Designing a minibinder for a TetR-type protein

The target is an HTH tetR-type domain-containing protein from Gammaproteobacteria, possibly just one domain of it.

Target sequence: MTAIKTKSKGGRPRQDQAGEAERRLLDAALQRFLACGFEGTSCEDIARAAGASKATLYARYANKEALFEAVVRRHVATLLMPAETTPALPLEGRLRHVGHGILEHALQADTLAMMRLVIATSNRTPLLAAEVNRIGWEGGFIRVRSAILAGPDQPTDPDALARQFIDLVFAPHQLRALLGEDRGVLIQGIPERVEWGVRMVGVAGLLG

Starting binder, 69 residues: DKEEEEEDMEIAEPFLKELKELYKQVAERIKKGDNKSAKEFLEFYLEKIENALEFIEEVFEREKKRMKR

Computed backbone of the complex, before any changes:
């Protein structure tokens, strides 16, 4: 191959190298935003940390707000990553497993720091906060629903079960963390929160 | 049966109290805040807390009627 594909349309670097350069910019930006906050971070510092020029950064992102939005959207997309295989358990066990996993993910230090930063920066990036909530909730719903559907013992309405379970388990616990309650205490409380959620949906008749 | 249902309700009470306290905290922050996007972020959580409260209160009312039978 004489590299005709790579030279006919592209400048250098190639498209896969451009994606890698973008990944480095977003990685550096994530670390700087989390370490220094939005106001304390400059695009020049991000470019330097990524091994790129300011011109290269601005060719991809019009300003610091656009770069911040891109970093946040990439991070939130990790919330949509598939959970590991659902274990071969009865429905209650599948709910306990996925509930534990969702809360562990929701309480990760980087996740909480990012969400707080989005809230603090919302006057500069006004639509981002709503988008973060929507994507995070949808990701959690998809994961719980998948766990429910992974076994033969099916509830009458899997969607209703997943929504009620998330409302009971995910939102209140993550909100307490965002409001400043001790993360370590909240992590220790995960088994109790999950068990309570399973019992409540069970008493309500949603497991059958 | 009745003993299990009473035990389940006793376990649920601290979480119900927690949800009511969270509702108050979020509602106050929404009322006092002047950042529209931050209000919208918190209103999302308020909606989820309301859904949970309504659900649990309906469960409590149904179990109370069943136990009085």
């Amino acid at each position: 191959m004489t590299a005709i594909k790579t030279k006919s349309k592209g400048g250098r670097p190639r498209q896969d190298q451009a994606g890698e350069a973008e990944r480095r910019l977003l990685d550096a930006a994530l670390q700087r935003f989390l370490a220094c906050g939005f106001e304390g971070t400059s695009c020049e510092d991000i470019a330097r940390a990524a091994g790129a020029s300011k011109a290269t950064l601005y060719a991809r992102y019009a300003n610091k707000e656009a770069l911040f939005e891109a970093v946040v959207r990439r991070h939130v997309a990790t919330l949509l990553m598939p959970a590991e295989t659902t274990p071969a358990l009865p429905l209650e066990g599948r709910l306990r497993h996925v509930g534990h996993g969702i809360l562990e993910h929701a309480l990760q230090a980087d996740t909480l720091a990012m969400m707080r930063l989005v809230i603090a920066t919302s006057n500069r990036t006004p639509l981002l906060a709503a988008e973060v909530n929507r994507i995070g909730w949808e990701g959690g719903f998809i994961r719980v629903r998948s766990a429910i559907l992974a076994g033969p013992d099916q509830p009458t309405d899997p969607d209703a079960l997943a929504r009620q379970f998330i409302d009971l388990v995910f939102a209140p616990h993550q909100l307490r963390a965002l409001l400043g309650e001790d993360r370590g205490v909240l992590i220790q409380g995960i088994p109790e929160r999950v068990e309570w959620g399973v019992r409540m949906v069970g008493v309500a008749g949603l497991l059958g | 049966d009745k003993e299990e249902e009473e035990e389940d309700m006793e376990i649920a009470e601290p979480f119900l109290k927690e949800l009511k306290e969270l509702y108050k905290q979020v509602a106050e922050r929404i009322k006092k805040g002047d950042n529209k996007s931050a209000k919208e972020f918190l209103e999302f959580y308020l909606e989820k807390i309301e859904n949970a409260l309504e659900f649990i209160e309906e469960v409590f009312e149904r179990e109370k009627k069943r136990m009085k039978r």

The binder lays two helices across a mostly helical surface. In the first, L19, L22 and V26 cover the target patch formed by P172, L175 and R176, while D8 and E18 form salt bridges with target arginines. The second runs from F41, beside target I119, past Y45 to F55, among target L168, M200 and L206.

Every structure and binding outcome here is computed, not measured. Each trial makes its changes to the parent, the best binder so far, and is compared with it.

1. Problem: Binder D8 pairs with target R199, A38 grazes target I119 and S122, and K48 rests on target W137 and A171. What does D8N+A38Y+K48H do? Solution: Predicted affinity rises, and this becomes the parent. N8 hydrogen-bonds to target R199, Y38 reaches I119, and H48 lies against W137 while hydrogen-bonding to D167. Histidine plausibly suits that mix of aromatic and acidic neighbours, though no change is tested alone.

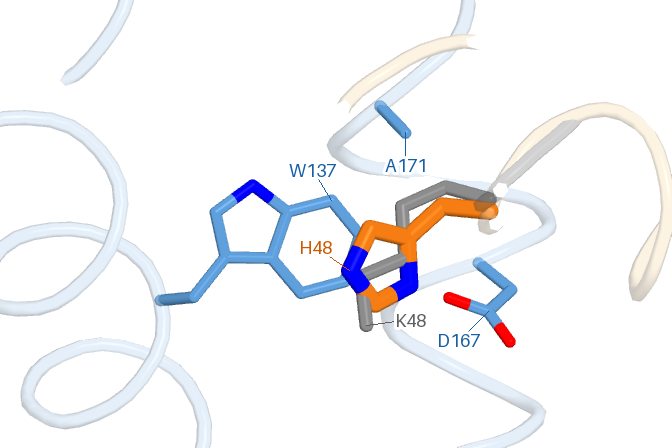
K48H beside target W137, D167 and A171, with the old side chain gray, the new one orange and target residues blue. Throughout, dashed lines are the polar contacts of just the one model drawn; the text goes by what most predictions agree on, which may be fewer bonds.

2. Problem: Binder F15 touches target E192, R193 and W196, R29 meets target L179, and E63 meets target V203. How does F15S+R29V+E63L fare? Solution: Predicted affinity holds about level, so the parent stays. S15 hydrogen-bonds to target W196, L63 keeps V203, and V29 loses steady contact. New hydrogen bonds, including one from binder R66 to the backbone of target V203, may offset the lost packing.

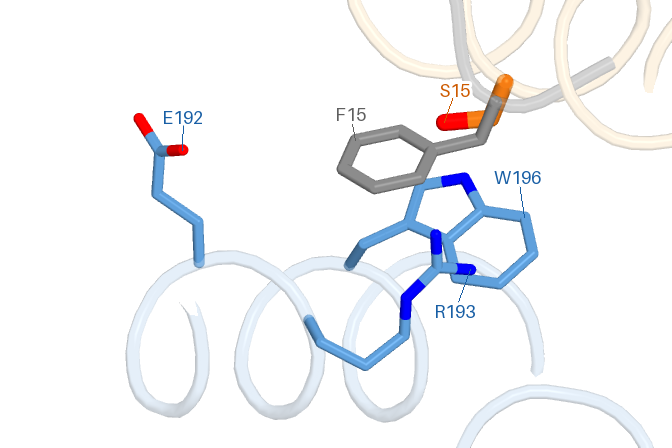
F15S with target E192, R193 and W196.

3. Problem: Binder E18 forms salt bridges with target R176 and R193, V26 touches target L175, and F41 sits among target M115, I119, A129 and N133. What follows from E18N+V26G+F41M? Solution: Predicted affinity rises, and all three changes carry forward. N18 hydrogen-bonds to target R193 and touches W196, while G26 only brushes L179. M41 contacts target V118, I119, A129 and L178, and binder F15 now meets target L168 and M200. Flexible methionine may fit its hydrophobic pocket better than a rigid ring, but the credit cannot be divided.

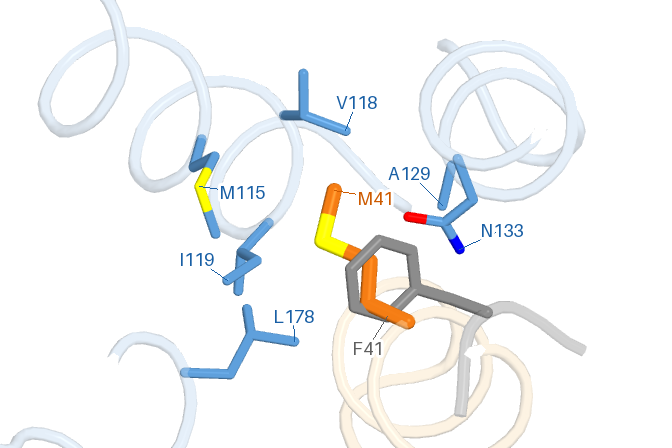
F41M among target M115, V118, I119, A129, N133 and L178.

4. Problem: Binder L22 covers target P172, L175 and R176, L42 touches target L178, and E63 touches target V203. What about L22A+L42H+E63I? Solution: Predicted affinity falls sharply, and no reliable bound arrangement emerges. There are no new contacts to interpret, but shrinking one leucine and making another polar probably weakens the hydrophobic centre.

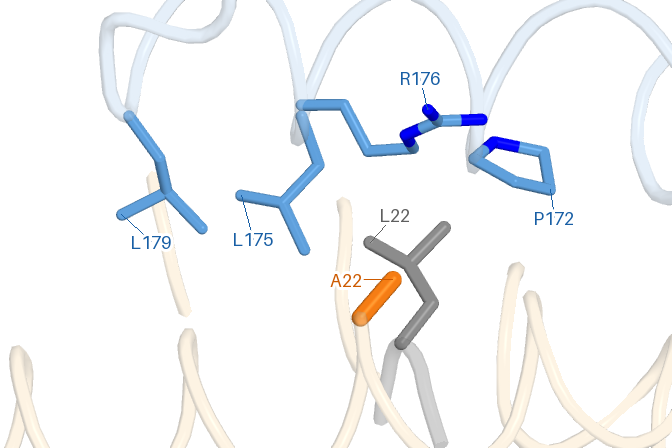
L22A with target P172, L175, R176 and L179.

5. Problem: Binder F15 lies against target L168, W196 and M200, L22 against target P172, L175 and R176, and S37 against target S122. How does F15Y+L22Q+S37D compare? Solution: Predicted affinity falls. Y15 trades target L168 and M200 for R193, and Q22 retains only R176. D37 adds target A129 and a hydrogen bond to the backbone of L127, apparently too little to repay the lost hydrophobic contacts.

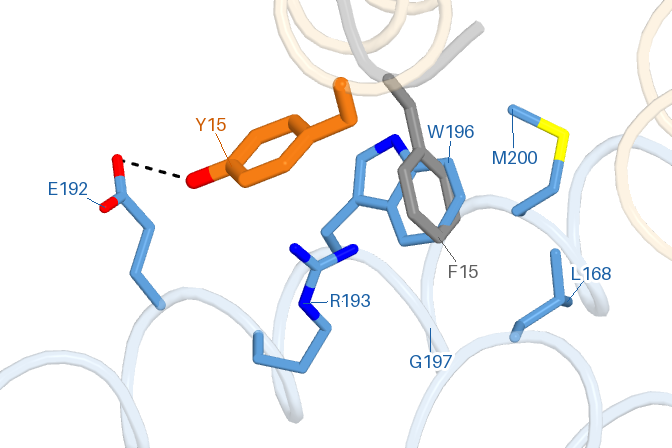
F15Y near target L168, R193, W196 and M200.

6. Problem: Binder N8 touches target V203, R29 touches target L179, and Y38 meets target I119 and L178, hydrogen-bonding to the latter's backbone. What does N8F+R29V+Y38H bring? Solution: Predicted affinity hardly moves, and the parent stands. F8 spreads over target R199, M200 and V203, V29 keeps L179, and H38 preserves the I119 contact and backbone bond. Binder N18 loses its partners, so gains and losses may cancel.

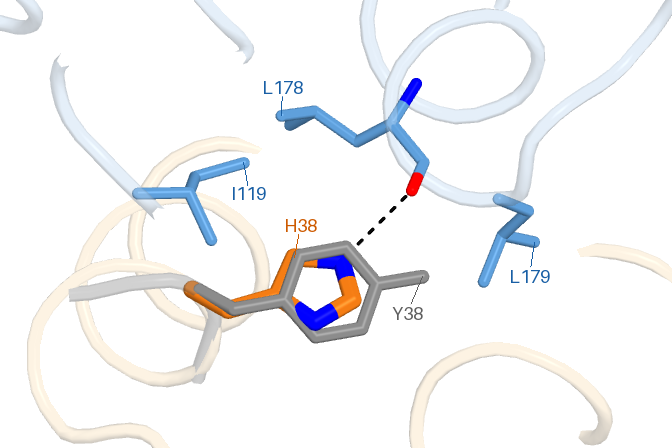
Y38H beside target I119, L178 and L179.

7. Problem: Binder N35 hydrogen-bonds to target S122 and the backbone of I119. Binder H48 touches target W137 and hydrogen-bonds to D167, which binder N51 skims. What happens with N35I+H48F+N51H? Solution: There is a large fall in predicted affinity. I35 makes no lasting contact, F48 keeps its neighbours without the hydrogen bond, and H51 remains marginal. Neither isoleucine nor phenylalanine has a hydrogen-bonding side chain, which likely explains the loss.

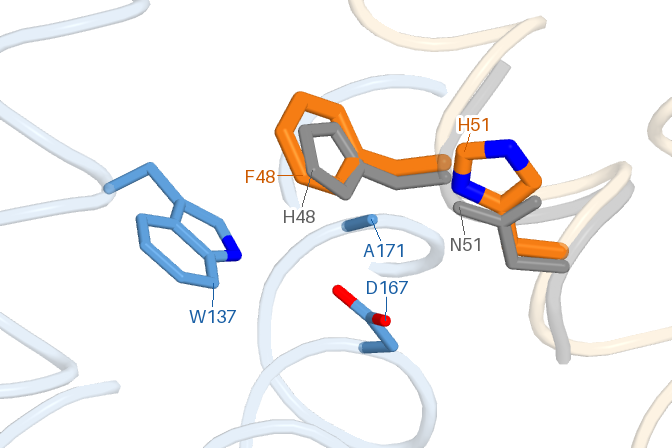
H48F and N51H near target W137, D167 and A171.

8. Problem: Binder N8 meets target V203, L22 covers target P172, L175 and R176, and G26 brushes target L179. What comes of N8H+L22K+G26S? Solution: Predicted affinity falls steeply. H8 loses steady contact, S26 still only skims target L179, and K22 puts a positive charge near target R176. Repulsion in place of hydrophobic packing is a likely cause.

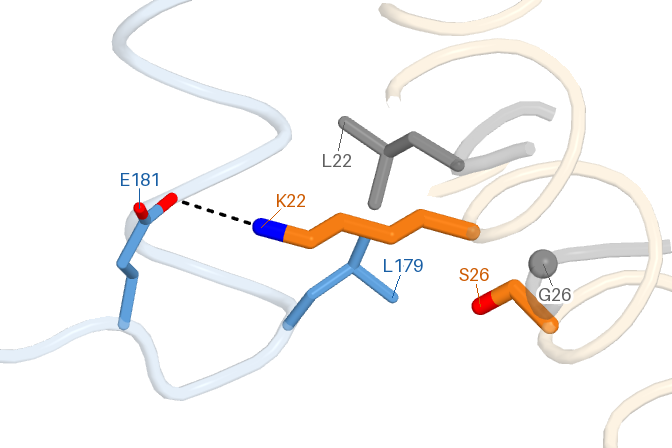
L22K and G26S with target L179 and E181, the old binder laid onto the new pose.

9. Problem: Binder L22 and I49 share target P172 and L175, while A52 meets target D167 and L168. How does L22Q+I49L+A52L perform? Solution: Predicted affinity falls a long way. Q22 touches target R176 and hydrogen-bonds to the backbone of P172, and L52 also reaches P172. Neither Q22 nor L49 holds target L175, and binder F55 loses target L168. Lost cover over these leucines, perhaps with crowding from L52, could be responsible.

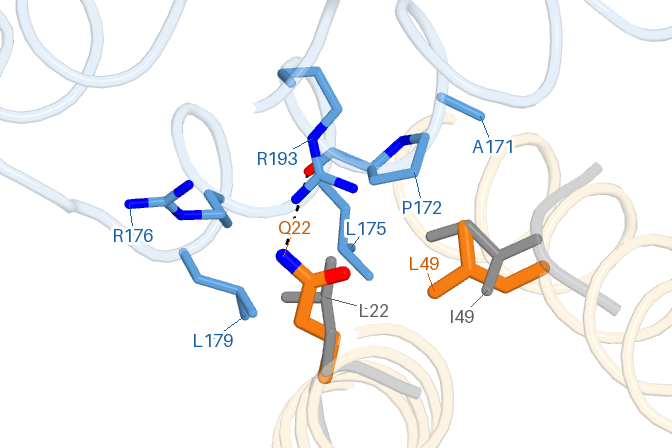
L22Q and I49L around target A171, P172, L175 and R176.

10. Problem: Binder G26 skims target L179, S37 touches target S122, and Y38 meets target I119 and L178. What is the effect of G26L+S37N+Y38W? Solution: The fall in predicted affinity is large. L26 reaches target L175 and N37 adds I119, but W38 loses L178 and the bond to its backbone. Binder F15 also leaves target L168 and M200, suggesting that the added bulk shifts the fit.

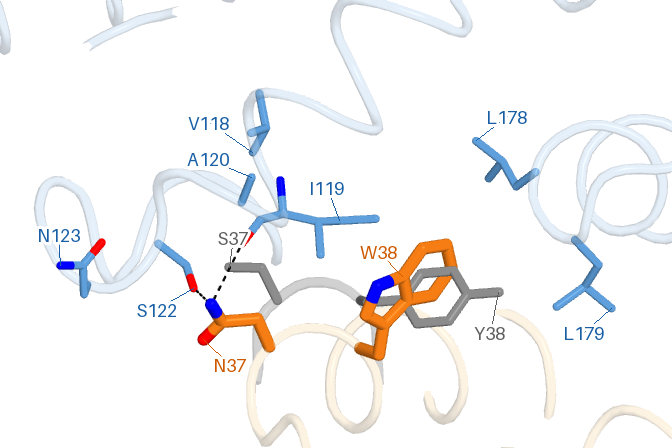
S37N and Y38W near target I119, S122 and L178.

11. Problem: Binder I49 contacts target A171, P172 and L175, and I56 contacts target L168 and M200. What does I49V+I56V do? Solution: Predicted affinity rises, making this the parent. V49 keeps the same partners, while V56 retains only target M200. Elsewhere, binder I11 gains target M200, binder L42 gains target L179, and binder N18 hydrogen-bonds to target R176. Removing a methyl group at each site may let the helices settle more snugly.

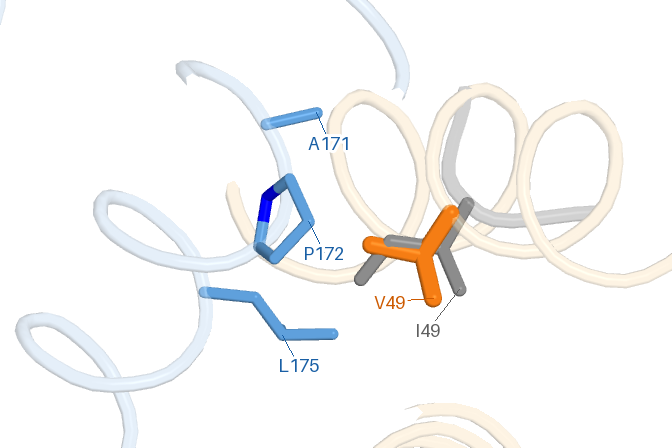
I49V against target A171, P172 and L175.

12. Problem: Binder L22 covers target P172, L175 and R176, L46 grazes target L175, and K64 has no lasting target partner. Where does L22I+L46A+K64M lead? Solution: Predicted affinity falls heavily, with no dependable model of the complex. Contacts cannot explain this, though alanine at 46 might remove support between the binder's helices.

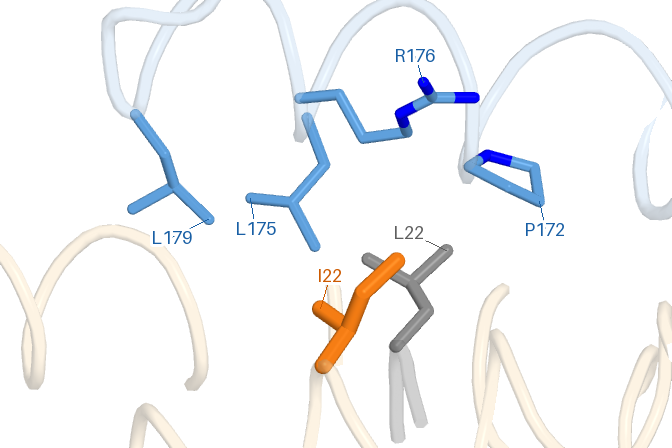
L22I with target P172, L175, R176 and L179.

13. Problem: Binder L42 rests on target L178 and L179, and F44 on target N133 and W137. What about L42P+F44Y? Solution: Predicted affinity falls markedly. P42 trades the target leucines for I119, and Y44 loses W137. Proline lacks the backbone NH that a helix relies on, so distortion is plausible, especially as binder N35 and Y38 both lose target I119.

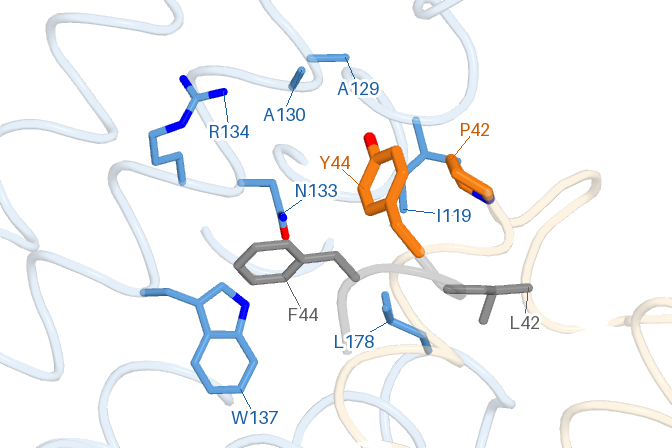
F44Y and L42P near target I119, N133, W137 and L178.

14. Problem: Binder F15 touches target L168, W196 and M200, while N18 touches target W196 and hydrogen-bonds to target R176. How does F15I+N18Q fare? Solution: Predicted affinity is essentially unchanged, and the parent remains. I15 keeps target W196 and M200, while Q18 keeps W196 and bonds to R193 instead. Similar chemistry seems to do a similar job.

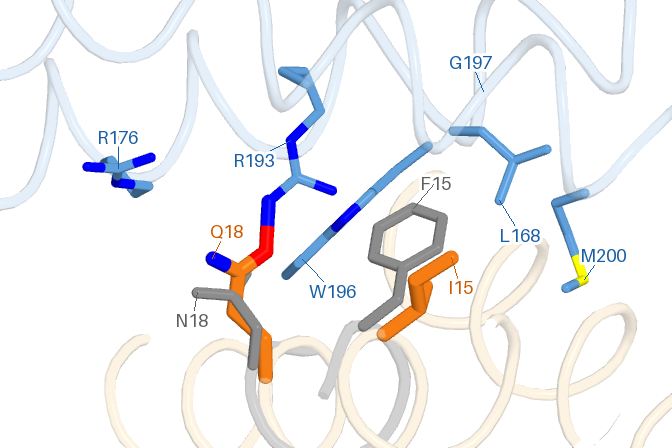
F15I and N18Q among target L168, R176, R193, W196 and M200.

15. Problem: Binder L22 covers target P172, L175 and R176, Y45 spans target F170, A171, Q174, L175 and L178, and V59 meets target M200 and V203. What follows from L22I+Y45H+V59I? Solution: Predicted affinity stays about the same, so the parent is kept. I22 holds target L175 and R176, H45 holds Q174, L175 and L178, and I59 keeps the valine's partners. Enough hydrophobic cover apparently survives, which suggests that L22I alone does not explain trial 12.

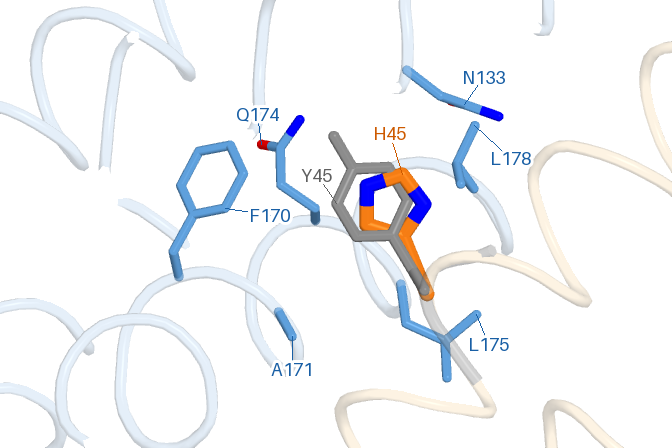
Y45H with target N133, F170, A171, Q174, L175 and L178.

The best design comes from trial 11 and carries D8N+E18N+V26G+A38Y+F41M+K48H+I49V+I56V. Its predicted affinity is far above that of the start, and its interface is modelled with confidence.

Final binder: DKEEEEENMEIAEPFLKNLKELYKQGAERIKKGDNKSYKEMLEFYLEHVENALEFVEEVFEREKKRMKR

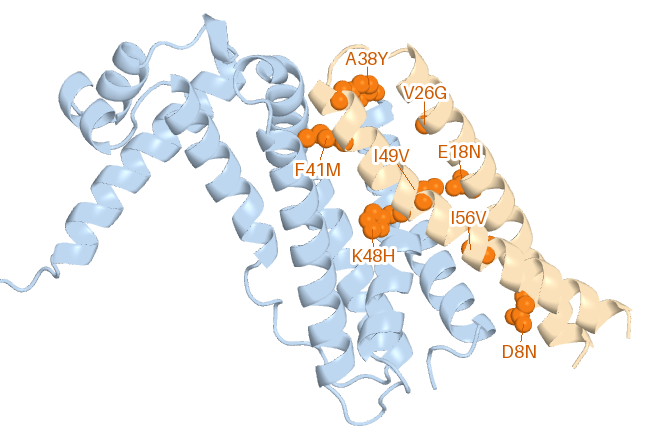
The final complex, with the target pale blue, the binder pale orange and side chains that differ from the start as orange spheres.

What does this target want? Since changes came in groups, the lessons for single positions are inferences. The predictions favor hydrophobic cover over target P172, L175, L178 and L179, supplied by binder L22, L42, Y45 and V49. Position 22 suits leucine and can accept isoleucine. Binder M41 fills the pocket by target I119, F44 meets target W137, and F15, F55, V56 and V59 cover the region around target M200. Modest side chains are favored at binder positions 49, 52 and 56.

The predictions also favor well-placed hydrogen bonds: binder N35 and Y38 to the target backbone, H48 to target D167, and an amide at 18 to a target arginine. Binder positions 8, 15, 29 and 63 tolerate some variety. The patterns to avoid are a tiny, polar or positive residue at 22, histidine or proline at 42, nonpolar replacements at 35 and 48 together, and combined extra bulk at 26, 37 and 38.